Tuning a nanobody against a Massilia PEP-CTERM protein

The target is a PEP-CTERM protein-sorting domain-containing protein from Massilia.

Target sequence, possibly one domain of the protein: MRTQYPLSLKPLCLAVLLCAAGAARADIHVYTNAADFMSAVSAPGIDTYDDLRVQQYGDTLLRNAGSYDYQAYSYGALWGAGGPGDYWLSNNTQADTIVFSNFSGGVSAFGGQFFASDIAGQFLPSGSLTLTASDGDTLSYALDGATETSFLGFVSTSALESVTLQANGSYWPTANNVMLAVPEPATYGMLLAGLGLFGLAARRRR

Starting nanobody, numbered sequentially along the chain like the target: DVQLQASGGGSVQAGGSLRLSCVASQNIDSFPQIGWYRQVPGSQRERVALIIGDVTYSAGSVEGRFTISRDNAKNSIYLQMNNLKPEDSAVYYCRAASDYSYWGQGTQVTVSS

This is the structural model for those sequences.
Amino acid sequence: MRTQYPLSLKPLCLAVLLCAAGAARADIHVYTNAADFMSAVSAPGIDTYDDLRVQQYGDTLLRNAGSYDYQAYSYGALWGAGGPGDYWLSNNTQADTIVFSNFSGGVSAFGGQFFASDIAGQFLPSGSLTLTASDGDTLSYALDGATETSFLGFVSTSALESVTLQANGSYWPTANNVMLAVPEPATYGMLLAGLGLFGLAARRRR
Amino acid sequence: DVQLQASGGGSVQAGGSLRLSCVASQNIDSFPQIGWYRQVPGSQRERVALIIGDVTYSAGSVEGRFTISRDNAKNSIYLQMNNLKPEDSAVYYCRAASDYSYWGQGTQVTVSS
């Protein structure tokens, strides 16, 4: 006889759609503690910027954090900051952003230490900075009262596209010890195993 | 205000080991960043090892040979240096950082062929 599919969605179909929509919106998590960030990721790489000096580097630097590649960009130019034993990444113009992008394939996590510096490239206490992470959706976080070791990290459920850094006052945005990482393999494997078990159970009941 | 006292340097032949110590005047478990640095005369200071939170890092030139650690109960930071090479000869400085950075006075390491 004729197959008639209902035009109205059942409550079950609506619940599935809402769950999918909800999952898509909650995909970047913020960490303010380095140990917690490192526990959520695998194979972290660090860029210490110790090869930099207090000088101009043009608007673009191609960088590494361990085995991961990335790009740093600032419209008015990048600058090195800090001093012997601990150099940092900063820029030329206070109001410009520093953009971290072009991450190696599979990078889903970005972290580091962020703070303010003065015109001589030296640490300014209690700076306020805004970081914005993007994986297709965006998340902004204001890091207030920054210290030389203030940590911030972002972990996405997918690949990160970019992170931007902007100073919220009359000082320069400054980054140190930038960290890139990939998803925790054991967690990812456990998720796939769980989905497979669920699929097998569903088949047996039907 | 934090004072750091570095010690444990000395002379050793290549392939030998040394353990550097750095004692802080205050409790160090509130310090998010701990490190060891070295400087050869005529060169700039370089970072050798780092702890951020509970995660450690070593520079590529010393990876697998040097291990940084901390003992919060003793307010101490350590650098275990194994398989030492002549190019490891330098003054070694400990660092502890929170709002500001505090540096030890340094300890000389000399590795002879």
């Amino acid at each position: 006889m004729r197959t008639q599919y209902p035009l109205s969605l059942k409550p079950l179909c609506l619940a599935v759609l809402l769950c999918a929509a909800g999952a898509a919106r909650a995909d970047i998590h913020v960490y303010t503690n380095a140990a917690d960030f490192m526990s959520a990721v695998s194979a972290p790489g660090i860029d210490t910027y110790d090869d930099l000096r207090v000088q101009q580097y043009g608007d673009t630097l191609l960088r590494n954090a361990g085995s991961y590649d990335y790009q740093a960009y600032s419209y008015g130019a990048l600058w090195g900051a800090g001093g012997p034993g601990d150099y940092w990444l900063s820029n030329n113009t206070q109001a410009d952003t520093i953009v971290f992008s072009n991450f190696s394939g599979g990078v889903s996590a970005f972290g580091g230490q962020f703070f303010a510096s003065d015109i001589a490239g030296q640490f300014l206490p209690s700076g306020s900075l805004t970081l914005t992470a993007s994986d297709g959706d965006t998340l902004s976080y204001a890091l207030d009262g920054a210290t030389e070791t203030s940590f911030l990290g972002f972990v996405s459920t997918s690949a990160l596209e970019s992170v931007t850094l902007q100073a919220n006052g009359s000082y320069w945005p400054t980054a140190n010890n930038v960290m890139l990482a990939v998803p925790e393999p054991a967690t990812y494997g456990m998720l796939l195993a769980g989905l497979g078990l669920f699929g097998l159970a569903a088949r047996r009941r039907r | 205000d934090v004072q750091l006292q570095a010690s444990g340097g000395g002379s050793v032949q290549a392939g030998g080991s040394l353990r550097l110590s750095c004692v802080a005047s205050q409790n160090i478990d509130s310090f998010p960043q701990i490190g060891w640095y070295r400087q050869v005369p005529g060169s700039q200071r370089e970072r050798v090892a780092l702890i951020i939170g509970d995660v450690t890092y070593s520079a590529g030139s010393v990876e697998g040979r040097f291990t940084i650690s901390r003992d919060n109960a003793k307010n101490s930071i350590y650098l275990q240096m194994n398989n030492l090479k002549p190019e490891d000869s330098a003054v070694y400085y400990c660092r502890a950082a929170s709002d500001y950075s505090y540096w030890g006075q340094g300890t000389q390491v000399t590795v002879s062929s």

All structures here are computer models, so read every effect on binding as a prediction and none as a measurement.

The first step is Y57N, in the binder's CDR2, where the tyrosine lies against I46 and T48 of the target. The binder with Y57N is predicted to be a weaker hit than the starting design, which remains the reference, meaning the best design so far. Asparagine only grazes those two residues. Binder V55 picks up target P44, but binder R47 loses its salt bridge to target D86, and binder S101 its hydrogen bond to target E148. A short polar side chain probably cannot cover the surface that the aromatic ring did.

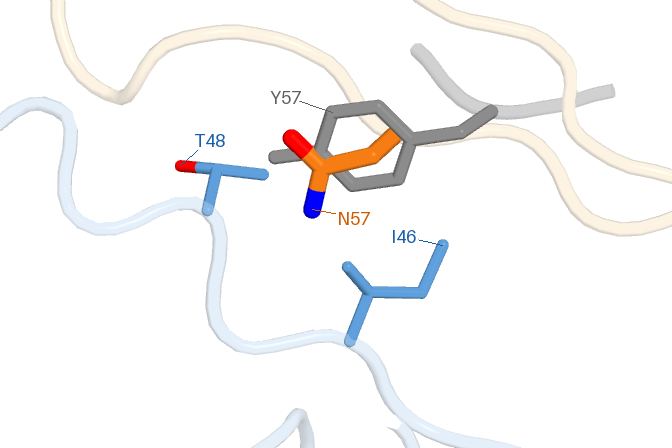
Y57N beside target I46 and T48, with the old side chain in gray, the new one in orange and target residues in blue. These views use one predicted model apiece and draw its polar contacts as dashes; only those that persist from model to model count as bonds in the text.

Next comes P32L in CDR1, where the proline rests on target T149. The predicted verdict is a large loss, and the swap is dropped. The variant has no reliable docked model, so its contacts cannot be read. Leucine projects farther than proline and may not fit where this loop meets the target.

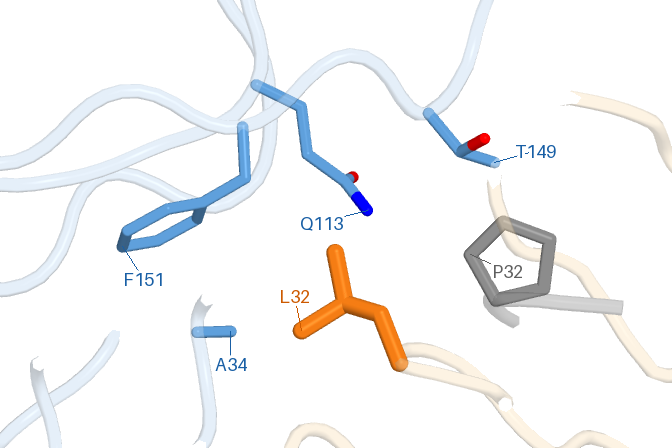
P32L with target A34, Q113, T149 and F151.

V55I/D99Y changes two binder loops together. V55 in CDR2 touches target M38, and D99 in CDR3 touches target T147. For this variant, predicted affinity falls relative to the reference, and neither swap is kept. Isoleucine reaches target M179 as well as M38, while tyrosine lies against target P125 and T147 and hydrogen bonds to S126, including its backbone. These added contacts do not explain the decline, and neither swap can be singled out as its cause.

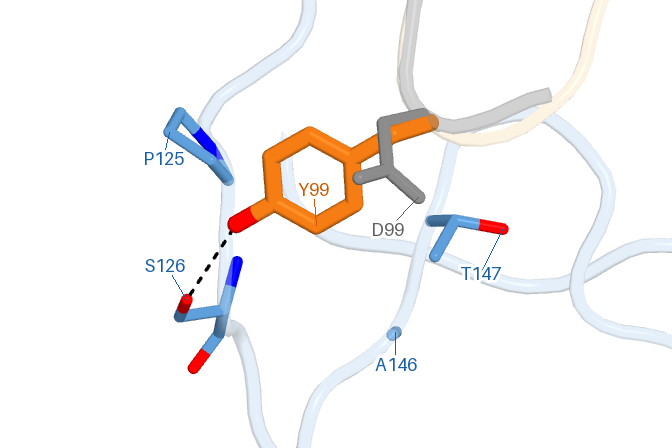
D99Y with target P125, S126, A146 and T147.

I52Y replaces a CDR2 isoleucine that sits against target N177 and M179. Modeled engagement of the target wanes sharply, so the reference keeps I52. No dependable binding arrangement emerges for the variant. A likely reason is that the long, rigid tyrosine is a poor match for a space that suits a compact, branched hydrophobic side chain.

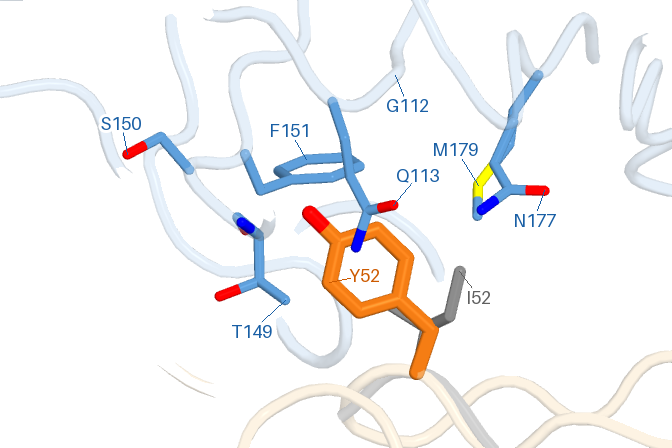
I52Y overlaid on the reference pose, among target residues including Q113, F151, N177 and M179.

D99G returns to the CDR3 aspartate that touches target T147, this time with no accompanying swap. The binder with D99G is a weaker predicted hit than the reference and is set aside. Glycine makes a backbone hydrogen bond to target T149, but contacts disappear elsewhere: binder P32 leaves target T149, binder R45 leaves target P84, and binder R95 loses its salt bridge to target E148. The added flexibility may let the loop settle differently, at a cost to the rest of the interface.

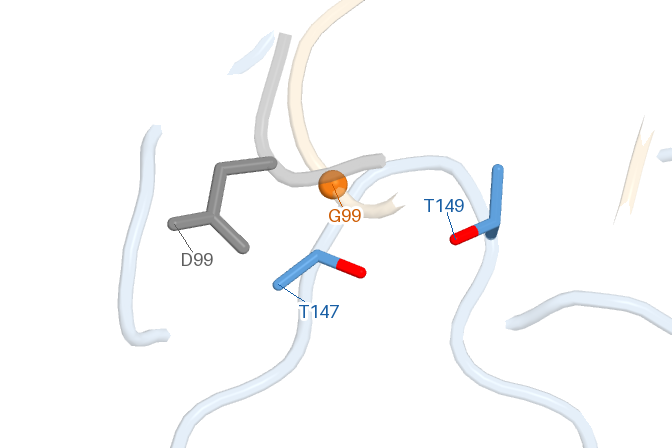
D99G with target T147 and T149.

The following step is Q33R/T56P. Binder Q33, in CDR1, hydrogen bonds to target Q113 and leans on T149, while binder T56, in CDR2, has no consistent contact with the target. The computed verdict is a heavy loss, and the reference stands. The complex cannot be modeled with confidence. Arginine may be too long to reproduce the glutamine's hydrogen bond, or proline may distort CDR2, and the paired swap cannot separate these possibilities.

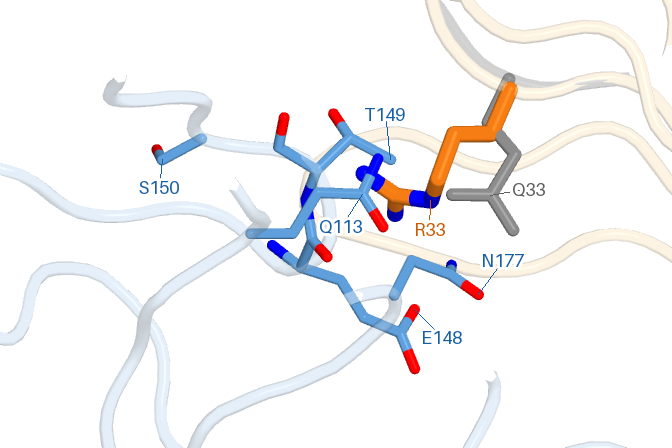
Q33R overlaid on the reference pose, with target Q113, E148, T149, S150 and N177.

Q33S changes only that glutamine, the partner of target Q113 and T149. For the Q33S variant, predicted affinity drops steeply, so Q33 stays. Again the modeling finds no trustworthy placement. Serine can form hydrogen bonds but is probably too short to make this one. Together with the previous step, this suggests that the position needs glutamine's particular reach as well as its polarity.

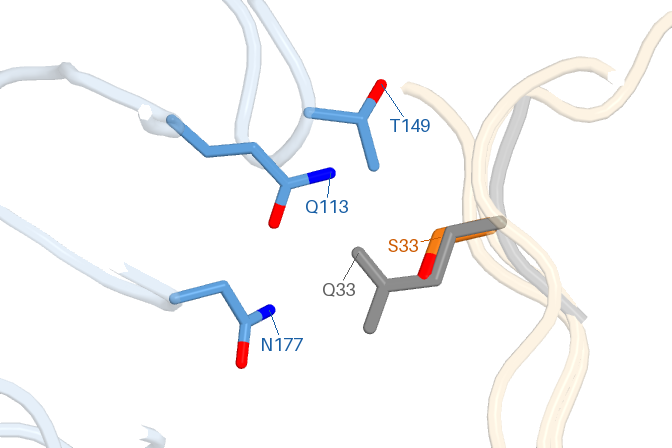
Q33S with target Q113, T149 and N177.

S101Y alters the CDR3 serine that hydrogen bonds to target E148. Predicted engagement by the S101Y variant is much weaker, and the swap is discarded. The variant has no convincing bound model. Tyrosine also carries a hydroxyl, but at the far end of a large ring, so it may both miss the glutamate and crowd the surrounding residues.

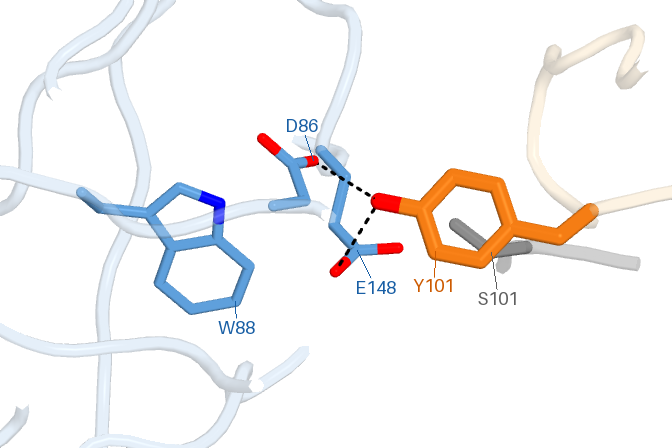
S101Y with target D86, W88 and E148.

I28V/P32G makes two swaps in CDR1. Binder I28 has no lasting contact with the target, and P32 rests on target T149. The binder with I28V/P32G is predicted to be a stronger hit and becomes the new reference. V28 still makes no regular contact, while G32 forms a backbone hydrogen bond to target Q113. Elsewhere, binder R45 lets go of target P84. Glycine's small size and flexibility plausibly let the backbone approach the target, which would also fit the poor result with leucine here. V28 could contribute by reshaping the loop, however, so the credit belongs to the pair.

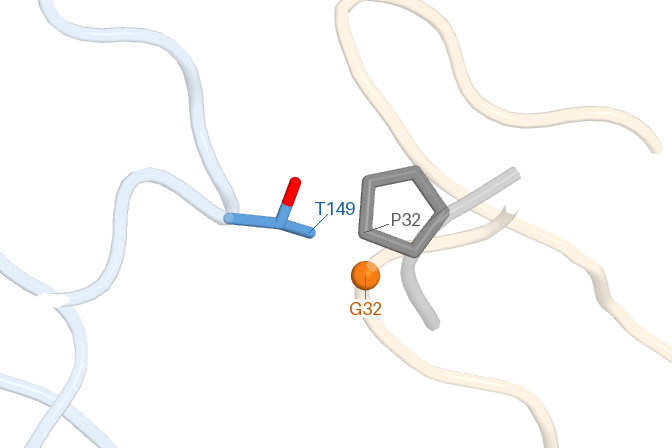
P32G with target T149.

Working from that reference, L50K/I52L changes two CDR2 residues. Binder L50 just brushes target I46, T48 and N177, and I52 sits against target N177 and M179. The predicted verdict is a large loss, and both swaps are left behind. There is no reliable complex to inspect. Lysine may bring a charge into a partly buried spot, and leucine, although the same size as isoleucine, branches at a different carbon and may fit differently. Either or both could be responsible.

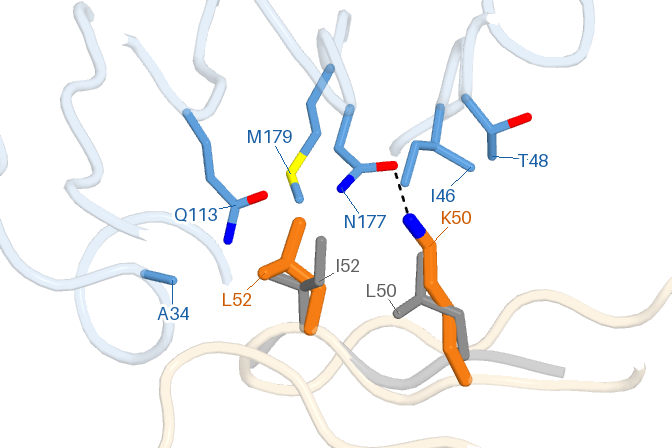
L50K/I52L with target A34, I46, T48, Q113, N177 and M179.

D54P replaces a CDR2 aspartate that makes only glancing contact with target M38. For the D54P variant, predicted affinity rises, and the proline joins the reference. Its ring settles against A35 and M38, both in a helix of the target. A nonpolar ring probably suits these alanine and methionine side chains better than a charged carboxylate does. Proline also restricts the backbone, which may help hold the loop in its binding shape.

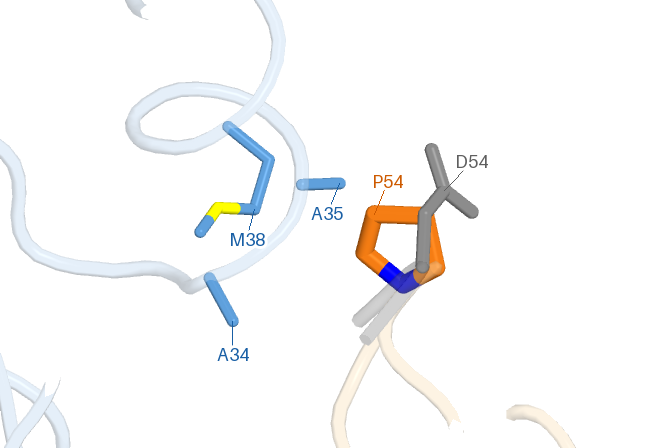
D54P with target A34, A35 and M38.

Next door is V55F. In the current reference, binder V55 touches target M38 and M179. Modeled engagement of the target intensifies with this swap, and it is carried forward. Phenylalanine keeps both methionine contacts and extends to target P44 and I46. These residues form a hydrophobic patch that a broad aromatic ring can probably cover more fully than valine can. The earlier isoleucine at this position came with D99Y and in a different background, so it says little about whether extra bulk helps here.

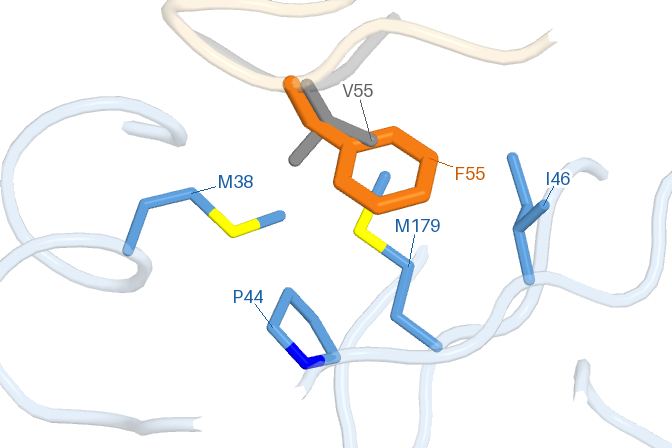
V55F with target M38, P44, I46 and M179.

A97K lengthens a CDR3 alanine that lightly touches target T149. The binder with A97K is a comparable predicted hit to the reference, which therefore keeps its alanine. Lysine forms salt bridges with target D86 and E148 and lies along E148 and T149, yet these bring no clear benefit. Binder R95 already pairs with the same acidic residues, so a second positive charge may add only enough to offset the cost of ordering a flexible side chain and stripping away its water.

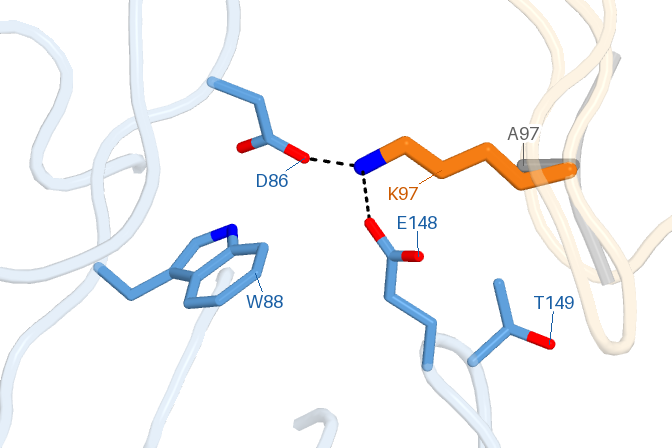
A97K with target D86, W88, E148 and T149.

I52S puts a small polar residue in place of the CDR2 isoleucine that contacts target N177 and M179. The computed verdict is a severe loss, so I52 is retained. The variant cannot be placed on the target with any certainty. Serine probably leaves a gap and gives up the hydrophobic contact with the methionine. Since the larger tyrosine and the variant containing leucine also fare badly, the site appears to favor something close to isoleucine in size and shape.

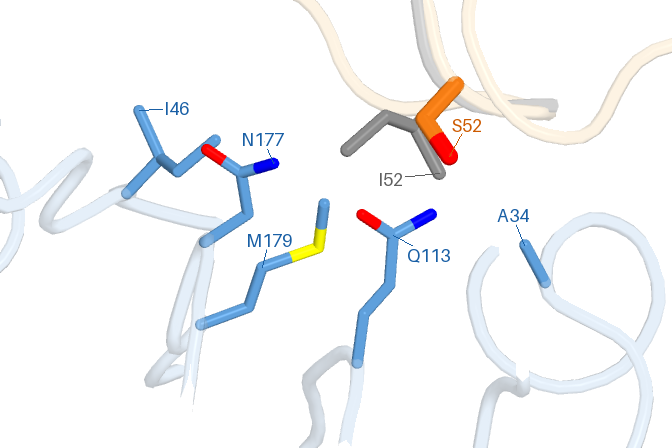
I52S overlaid on the reference pose, with target A34, I46, Q113, N177 and M179.

R95E reverses the charge of the CDR3 arginine that forms salt bridges with target D86 and E148. For the R95E variant, predicted affinity falls far below that of the reference, and the swap is not adopted. The binder shifts its position on the target, and glutamate finds no stable partner there. The likely cause is that attraction to the acidic patch has been replaced by repulsion.

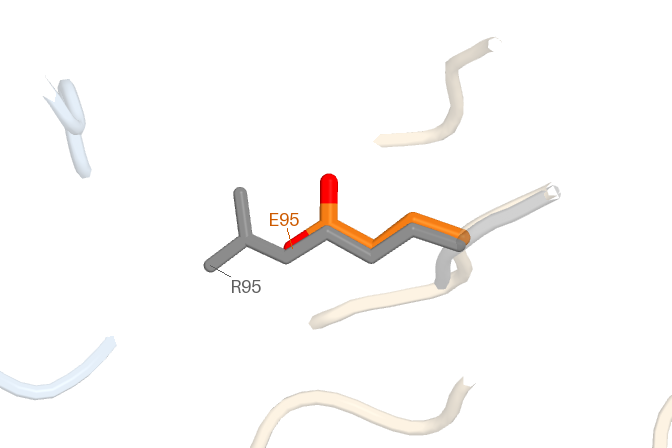
R95E with the reference binder overlaid on the variant's pose, where no target residue lies near enough to be drawn.

The best design overall carries I28V/P32G/D54P/V55F. It is predicted to bind far better than the starting nanobody, and its interface is modeled with confidence.

Final sequence: DVQLQASGGGSVQAGGSLRLSCVASQNVDSFGQIGWYRQVPGSQRERVALIIGPFTYSAGSVEGRFTISRDNAKNSIYLQMNNLKPEDSAVYYCRAASDYSYWGQGTQVTVSS

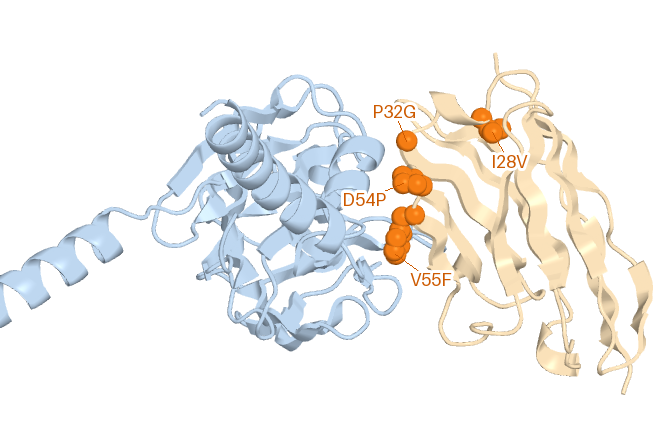
The whole final complex, with the target in pale blue, the binder in pale orange and the side chains that differ from the start as orange spheres.

The predictions favor a binder whose CDR2 covers the target's largely hydrophobic surface with well-fitted side chains. That means isoleucine at 52 against target N177 and M179, proline at 54 against target A35 and M38, phenylalanine at 55 across target M38, P44, I46 and M179, and tyrosine at 57 on target I46 and T48. In CDR1 they favor glutamine at 33 and, tested only together with V28, glycine at 32, both hydrogen bonding to target Q113.

The target's acidic residues call for positive partners, with binder R95 pairing with target D86 and E148, and framework R47 with target D50 and D86. Other framework residues hold the nearby stretch of the target: binder Y37 rests on G85, binder R45 makes a backbone hydrogen bond to G85, and binder Q44 touches P84 and hydrogen bonds to Y87. None of these framework positions was varied, so their importance is inferred from contacts alone.

The predictions argue against a negative charge at binder position 95, leucine at 32, tyrosine at 52 or 101, short polar side chains at 33, 52 or 57, and glycine at 99. They also show no clear return on an extra positive charge at 97. Added contacts alone do not guarantee a gain, and the modeled improvements come from reworking CDR1 and extending nonpolar coverage in CDR2 while keeping the arginine salt bridges in place.